# A minibinder against a sigma factor 54 core-binding domain

The starting design is a 66-residue minibinder that lays its first strand and a helix against a largely helical target, the RNA polymerase sigma factor 54 core-binding domain-containing protein from Rhizobacter sp. Root404 (possibly just one domain of it). Every structure and change in binding described here comes from computation, not from measurement.

Target sequence: MHAHLRAQAERLPLPEAERTLVGTIIDALDDDGYFRQDLADVAARAGLDLERDYFELNTALRLVQSLQPAGVGARTLAESALLQMRRRVRGAAARRASPGSTRDPR

Starting design: SVYLDELYFEQKGELRRYRFYLYEDDSIEPAPGSDMSPEIMEIIREAVKAVGGNPEDLVDPDEVVN

The two are predicted to dock like this:
Amino acid sequence: MHAHLRAQAERLPLPEAERTLVGTIIDALDDDGYFRQDLADVAARAGLDLERDYFELNTALRLVQSLQPAGVGARTLAESALLQMRRRVRGAAARRASPGSTRDPR
Amino acid sequence: SVYLDELYFEQKGELRRYRFYLYEDDSIEPAPGSDMSPEIMEIIREAVKAVGGNPEDLVDPDEVVN
Repeated sequence: MHAHLRAQAERLPLPEAERTLVGTIIDALDDDGYFRQDLADVAARAGLDLERDYFELNTALRLVQSLQPAGVGARTLAESALLQMRRRVRGAAARRASPGSTRDPR
Repeated sequence: SVYLDELYFEQKGELRRYRFYLYEDDSIEPAPGSDMSPEIMEIIREAVKAVGGNPEDLVDPDEVVN
């Protein structure tokens, strides 16, 4: 899991400081890719301060959550479900306009 | 109106796929062959409710962000 995420993060066009924070978040994930640790504890372990560095750390967490597989970096299964469903948001207003799909995809 | 949707959870080193029917009242039912525990059903039900107030949260199968 971690190597796969690091490979994806390397492809992101990130400044080095942000890339370091993303790597810190990836290293904190469990073997299934969930973020089970407290962000303050992760910050302290990396020599950072959550109050000072909150915006950057939270941004890094959100960047990790944008990687594959869908739902990676979520803190709970419930958050994973929300992340996946938000990615599908485009056709909600068109639900009435794309009616034909009453059945299985092809 | 019913919509077929799916979610994926990484569990114990395996990526598990859960397919379900989503109805107009935001209720769900497992699709055929989908083995959902009550806990998974509750999680999906809560997520559907949380995004149901935002009509932009559902996407056409072919409508992928670049």

The binder's strand and the following turn make backbone hydrogen bonds with the target's Asp32, Tyr34, Gln84 and Arg88. The binder's Leu7, Phe9, Ile43, Ala47, Val48 and Val51 cover the target's helical face from Leu77 to Met85. Each candidate is made from the best design so far, called the reference, and compared with it. All mutations are in the binder.

## The binder's loops

What does L58F, a larger hydrophobic residue in the loop after the helix, do? By the score, it makes little difference. Leu58 has no steady contact, while phenylalanine rests on the target's Arg86 in a shifted pose. The new contact brings no clear benefit, and the reference stays.

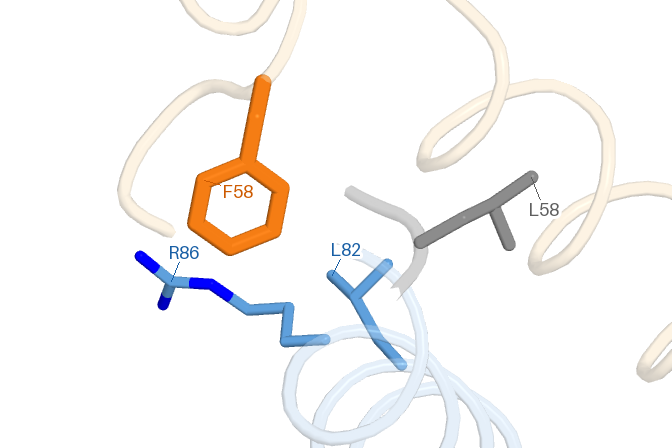
L58F near the target's Leu82 and Arg86, with the old binder overlaid on the new pose, the old side chain gray, the new one orange and target residues blue. Here and below, any dashes link polar atoms that lie close in one sampled model; the description keeps to bonds found in a majority of the models.

How does D5P, just before the strand, fare? It is computed to be favorable and gives a new reference. Asp5 forms a salt bridge with the target's Arg88, whereas proline has no steady partner. The pose shifts, however: the binder's Ala47 meets the target's Met85, and its Asp57 lies against Ala92 and pairs with Arg96. This reseating may outweigh the lost bridge.

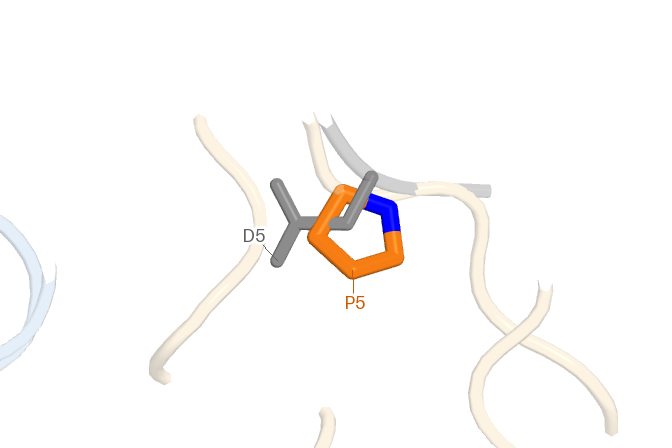
D5P, with the old binder overlaid on the new pose and no target residue near enough to draw.

What about L58H in this new setting? The candidate is inferior by the score and is dropped. Leu58 now sits on the target's Met85, but histidine only grazes Val89. The pose moves, and the binder's Ala47 and Asp57 lose packing. A polar ring is probably a poor partner for methionine.

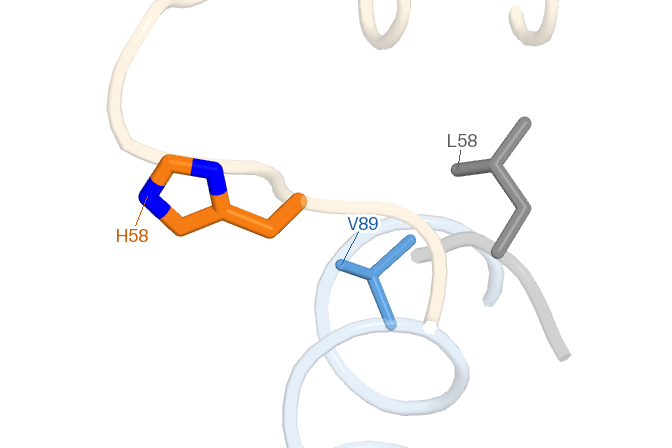
L58H beside the target's Val89, with the old binder overlaid on the new pose.

## The strand and the helix

What happens with E10Q in the strand and V48I in the helix? The candidate is more likely to bind, by the model, and both mutations carry forward. Gln10 keeps the glutamate's contacts with the target's Met1, Asp32 and Tyr34 without placing a negative charge beside Asp32. Ile48, like valine, touches the target's Met85. The binder's Val51 and Glu63 gain the target's Arg86 and Arg88, respectively, while Ala47 leaves Leu82. Relief of repulsion is plausible, but neither mutation is tested alone.

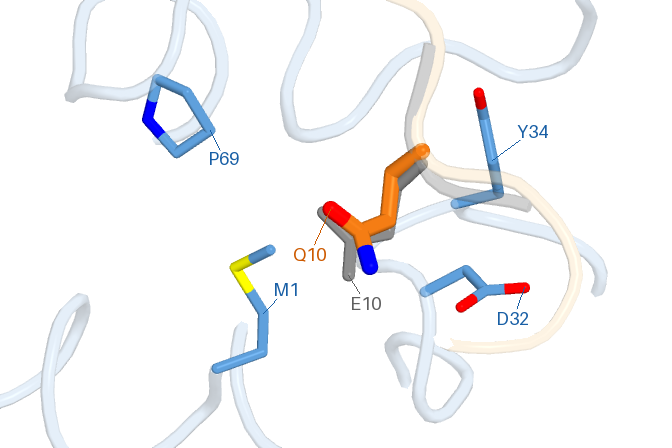
E10Q among the target's Met1, Asp32, Tyr34 and Pro69.

Does A50S, adding a hydroxyl on the helix, matter? The computed effect is neutral, and the reference stands. Both side chains merely brush the target's Leu82, so little seems to depend on the choice.

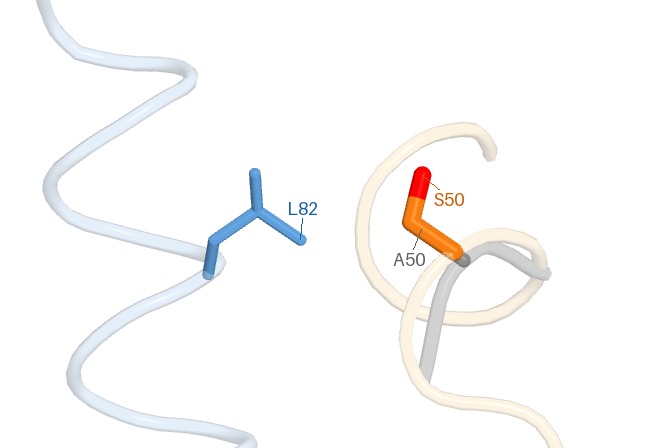
A50S next to the target's Leu82.

And I43L, earlier in the helix? The score is about level, so isoleucine stays. Leucine covers the same target residues, Leu77 and Ala78, although the binder's Ile48 loses Met85. Either hydrophobic shape appears to serve.

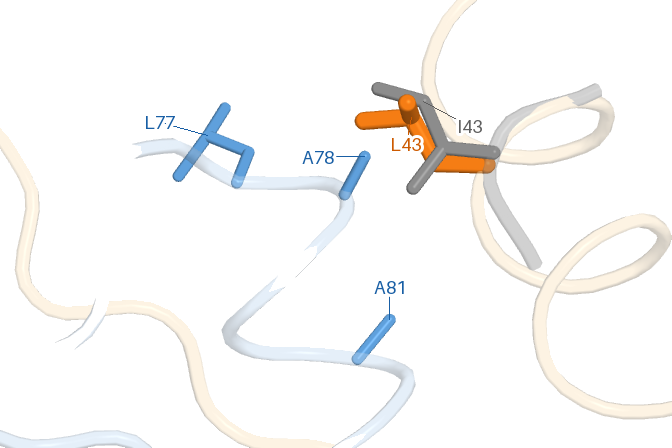
I43L with the target's Leu77, Ala78 and Ala81.

What comes of moving a hydroxyl along the strand with Y8F and F9Y? The pair is computed to be unfavorable and is discarded. Phe8 retains the backbone hydrogen bond to the target's Gln84. Tyr9 gains a hydrogen bond to the backbone of the target's Leu77 but gives up phenylalanine's packing on Ala81. The binder's Glu6 also loses its backbone bond to the target's Arg88, despite new contacts for binder residues Asp57 and Asp60. The hydroxyl may fit this site poorly, though the two mutations cannot be separated.

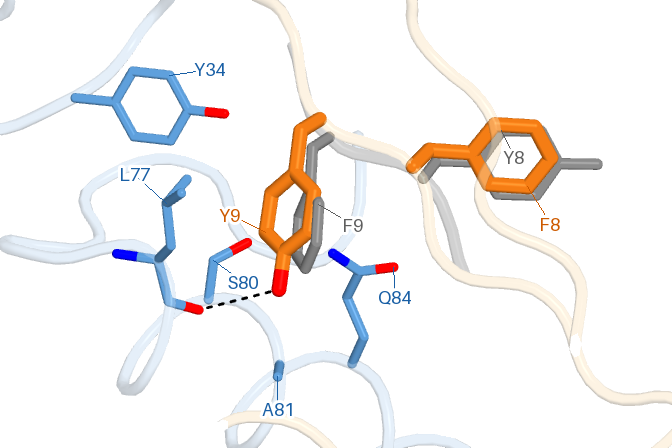
F9Y and Y8F with the target's Tyr34, Leu77, Ser80, Ala81 and Gln84.

How does the strand respond to L7I? Predicted binding is essentially unchanged, and leucine stays. Both isomers lie against the target's Ala81, Gln84 and Met85. The binder's Ile48 again slips off Met85 at no evident cost.

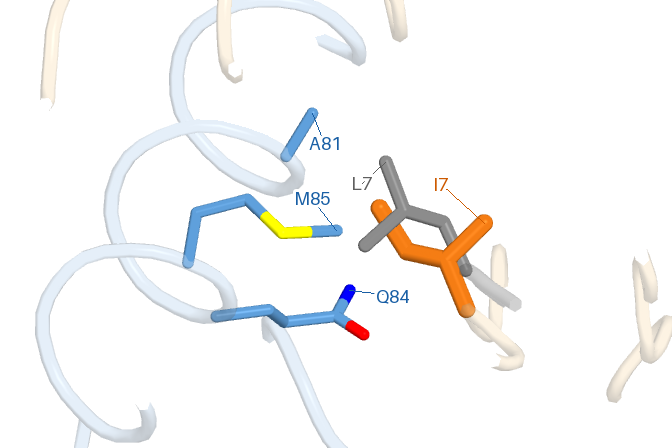
L7I against the target's Ala81, Gln84 and Met85.

## The loop after the helix

What does reversing a loop charge with D60K do? The candidate is superior by the score and becomes the reference. Asp60 pairs with the target's Arg95, while lysine only skims Arg88, Arg95 and Asp104. Elsewhere, the binder's Leu15 gains the target's Pro69. These contacts do not readily explain the improvement.

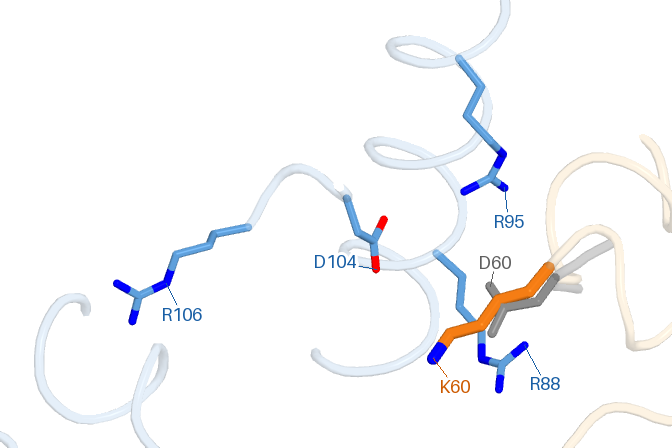
D60K with the target's Arg88, Arg95, Asp104 and Arg106.

How do Q10E in the strand and L58H in the loop fare together? The model finds this candidate far less likely to bind, and it is rejected. In the reference, Gln10 sits by the target's Asp32, and Leu58 both covers Met85 and makes a backbone hydrogen bond to Arg88. The candidate cannot be placed reliably, so its contacts are unknown. Renewed repulsion from Asp32 and lost leucine packing could each contribute.

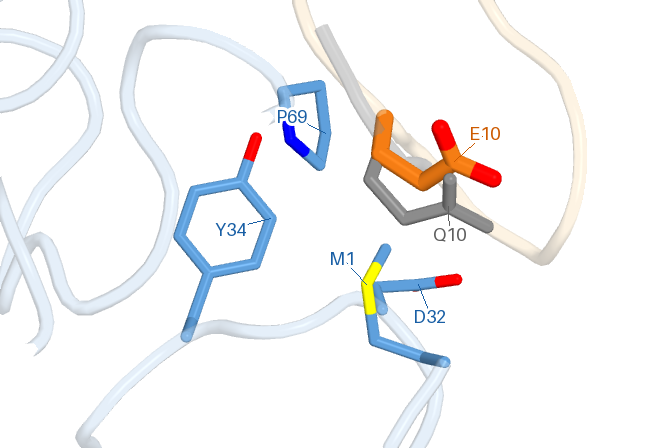
Q10E with the target's Met1, Asp32, Tyr34 and Pro69.

What if L58H is paired with R45K in the helix? The result is computed to be strongly unfavorable, and the reference holds. Neither residue at position 45 touches the target steadily. His58 loses the target's Met85 and Arg88 and hardly reaches Val89. The binder's Glu6 and Val51 also lose contacts, although Asp57 finds the target's Arg86. Position 58 looks the likelier cause.

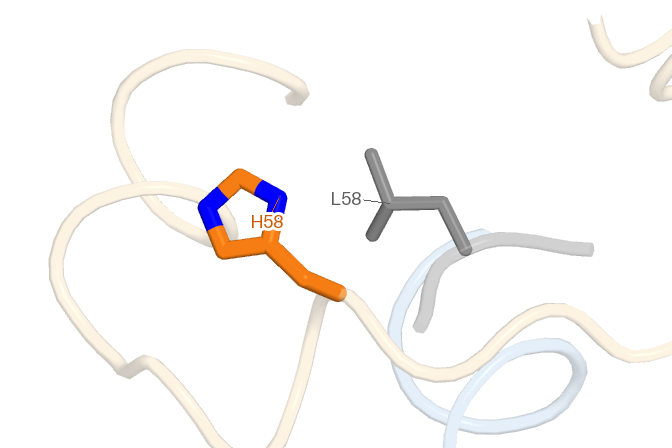
L58H, with the old binder overlaid on the new pose and no target residue close enough to show.

What does L58H do alone on this reference? It is far inferior by the score and is not kept. Histidine makes no steady contact in place of leucine's packing and backbone bond. As the pose shifts, the binder's helix gains the target's Leu82, but its Glu6, Val51 and Asp57 part from Arg88, Met85 and Arg96, respectively. This mutation is enough for a large loss, which suggests that Leu58 anchors the loop.

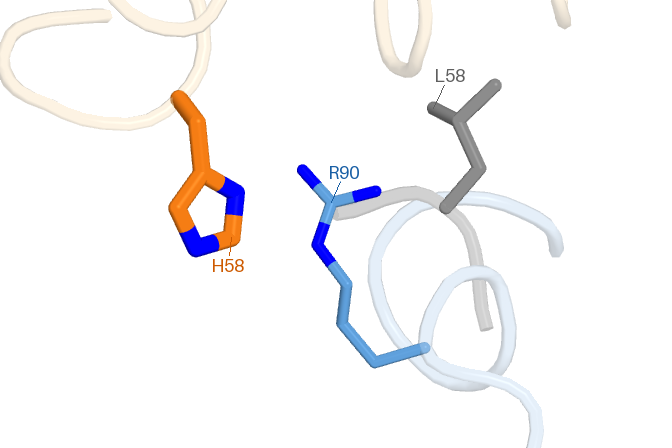
L58H near the target's Arg90, with the old binder overlaid on the new pose.

## The strand and its neighboring loops

What follows from Y8I and Q10R in the strand? The model rates the candidate more likely to bind, making it the reference. Ile8 keeps the backbone bond to the target's Gln84, as tyrosine and phenylalanine do. Arg10 leaves the target's Met1 but holds Asp32 and Tyr34. The binder's Leu7 and Leu15 lose some packing, and its Lys60 approaches the like-charged target residue Arg88. A positive charge may suit the acidic Asp32, and isoleucine generally favors strands, but no salt bridge appears at position 10 and neither mutation can claim the gain alone.

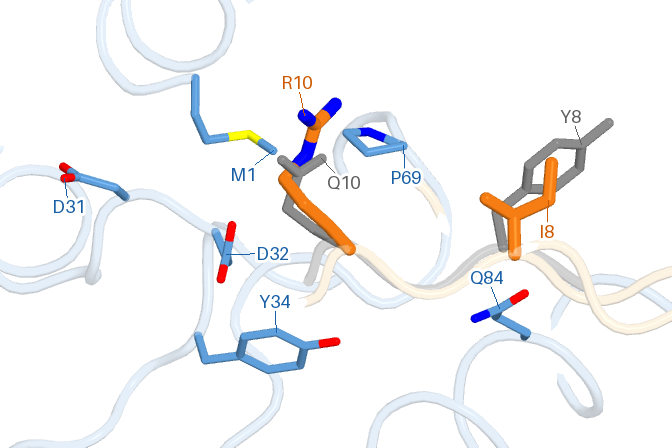
Q10R and Y8I with the target's Met1, Asp31, Asp32, Tyr34, Pro69 and Gln84.

How do the loop mutations P5D and L58Q turn out? They are computed to be highly unfavorable, and neither is retained. Asp5 restores the salt bridge to the target's Arg88, which proline scarcely touches. Gln58 loses leucine's hold on the target's Met85 and Arg88, the pose shifts, and the binder's Asp57 leaves Ala92 and Arg96. Both mutations may hurt, since one reverses an earlier gain and the other again makes position 58 polar.

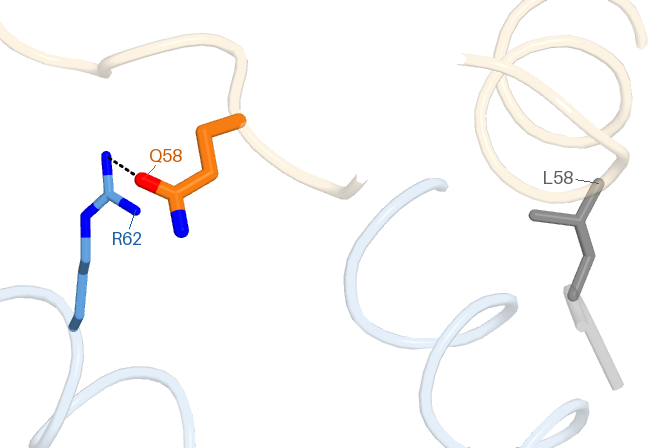
L58Q near the target's Arg62, with the old binder overlaid on the new pose.

What about a small polar residue in the strand, F9S? By the model, binding becomes much less likely, so phenylalanine stays. Its ring spans the target's Leu77, Ser80 and Ala81, whereas serine only brushes Tyr34 and Leu77. The pose shifts, the binder's Leu7 trades the target's Met85 for Ala81, and its Gln11 and Asp57 lose packing. Serine is probably too small to fill the site.

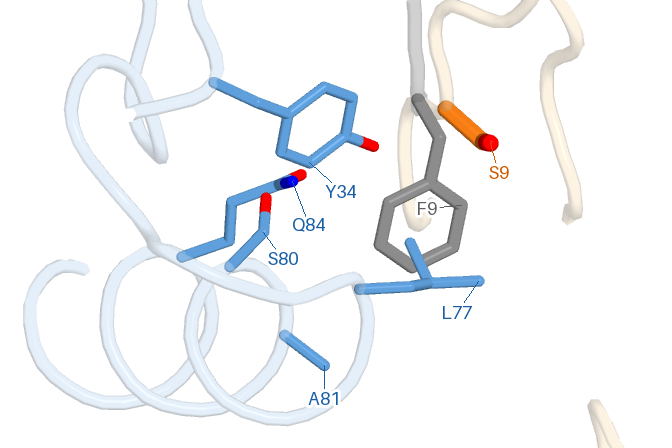
F9S with the target's Tyr34, Leu77, Ser80, Ala81 and Gln84, the old binder overlaid on the new pose.

Does Q11V, further along the strand, change the picture? The score hardly moves, and glutamine stays. Gln11 rests on the target's Leu77, while valine just grazes Asp32, so that packing appears dispensable.

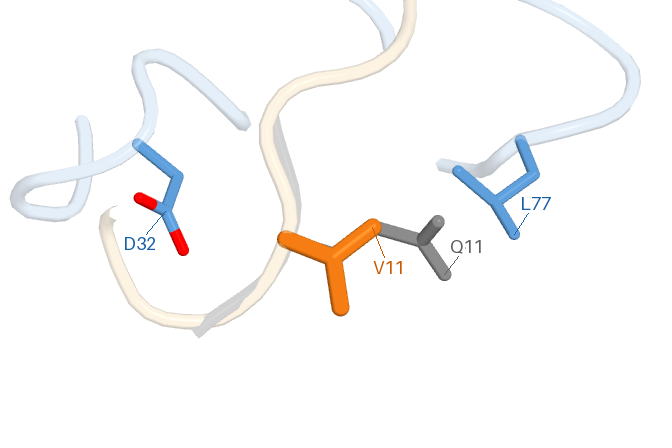
Q11V with the target's Asp32 and Leu77.

## What this target wants from a binder

The best design carries D5P, Y8I, E10R, V48I and D60K. It is far superior to the start by the score, and its interface is predicted with confidence.

Final design: SVYLPELIFRQKGELRRYRFYLYEDDSIEPAPGSDMSPEIMEIIREAIKAVGGNPEDLVKPDEVVN

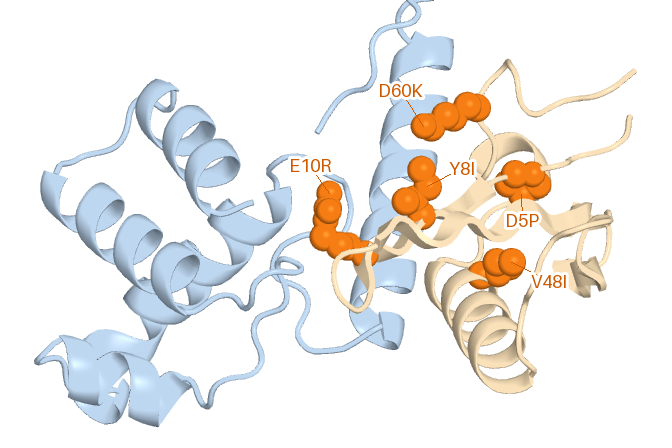
The final complex, with the target pale blue, the binder pale orange and side chains that differ from the start as orange spheres.

The predictions favor a binder strand and turn that hydrogen bond through their backbone to the target's Asp32, Tyr34, Gln84 and Arg88, alongside hydrophobic cover for its helical face. The clearest preferences are phenylalanine at binder position 9, over the target's Leu77, Ser80 and Ala81, and leucine at 58, on Met85. Aliphatic side chains at binder positions 7, 43, 48 and 51 complete that cover, with leucine and isoleucine about equal at 7 and 43. Positions 11 and 50 tolerate the substitutions tried.

Proline at binder position 5 and lysine at 60 are favored over aspartate, so a salt bridge to a target arginine is not always worth keeping. Glutamine or arginine at 10 accompanies predicted gains, though always with a second mutation. The predictions argue against serine at 9 and histidine at 58 and, less directly, against tyrosine at 9, glutamine at 58 and an acidic side chain facing the target's Asp32.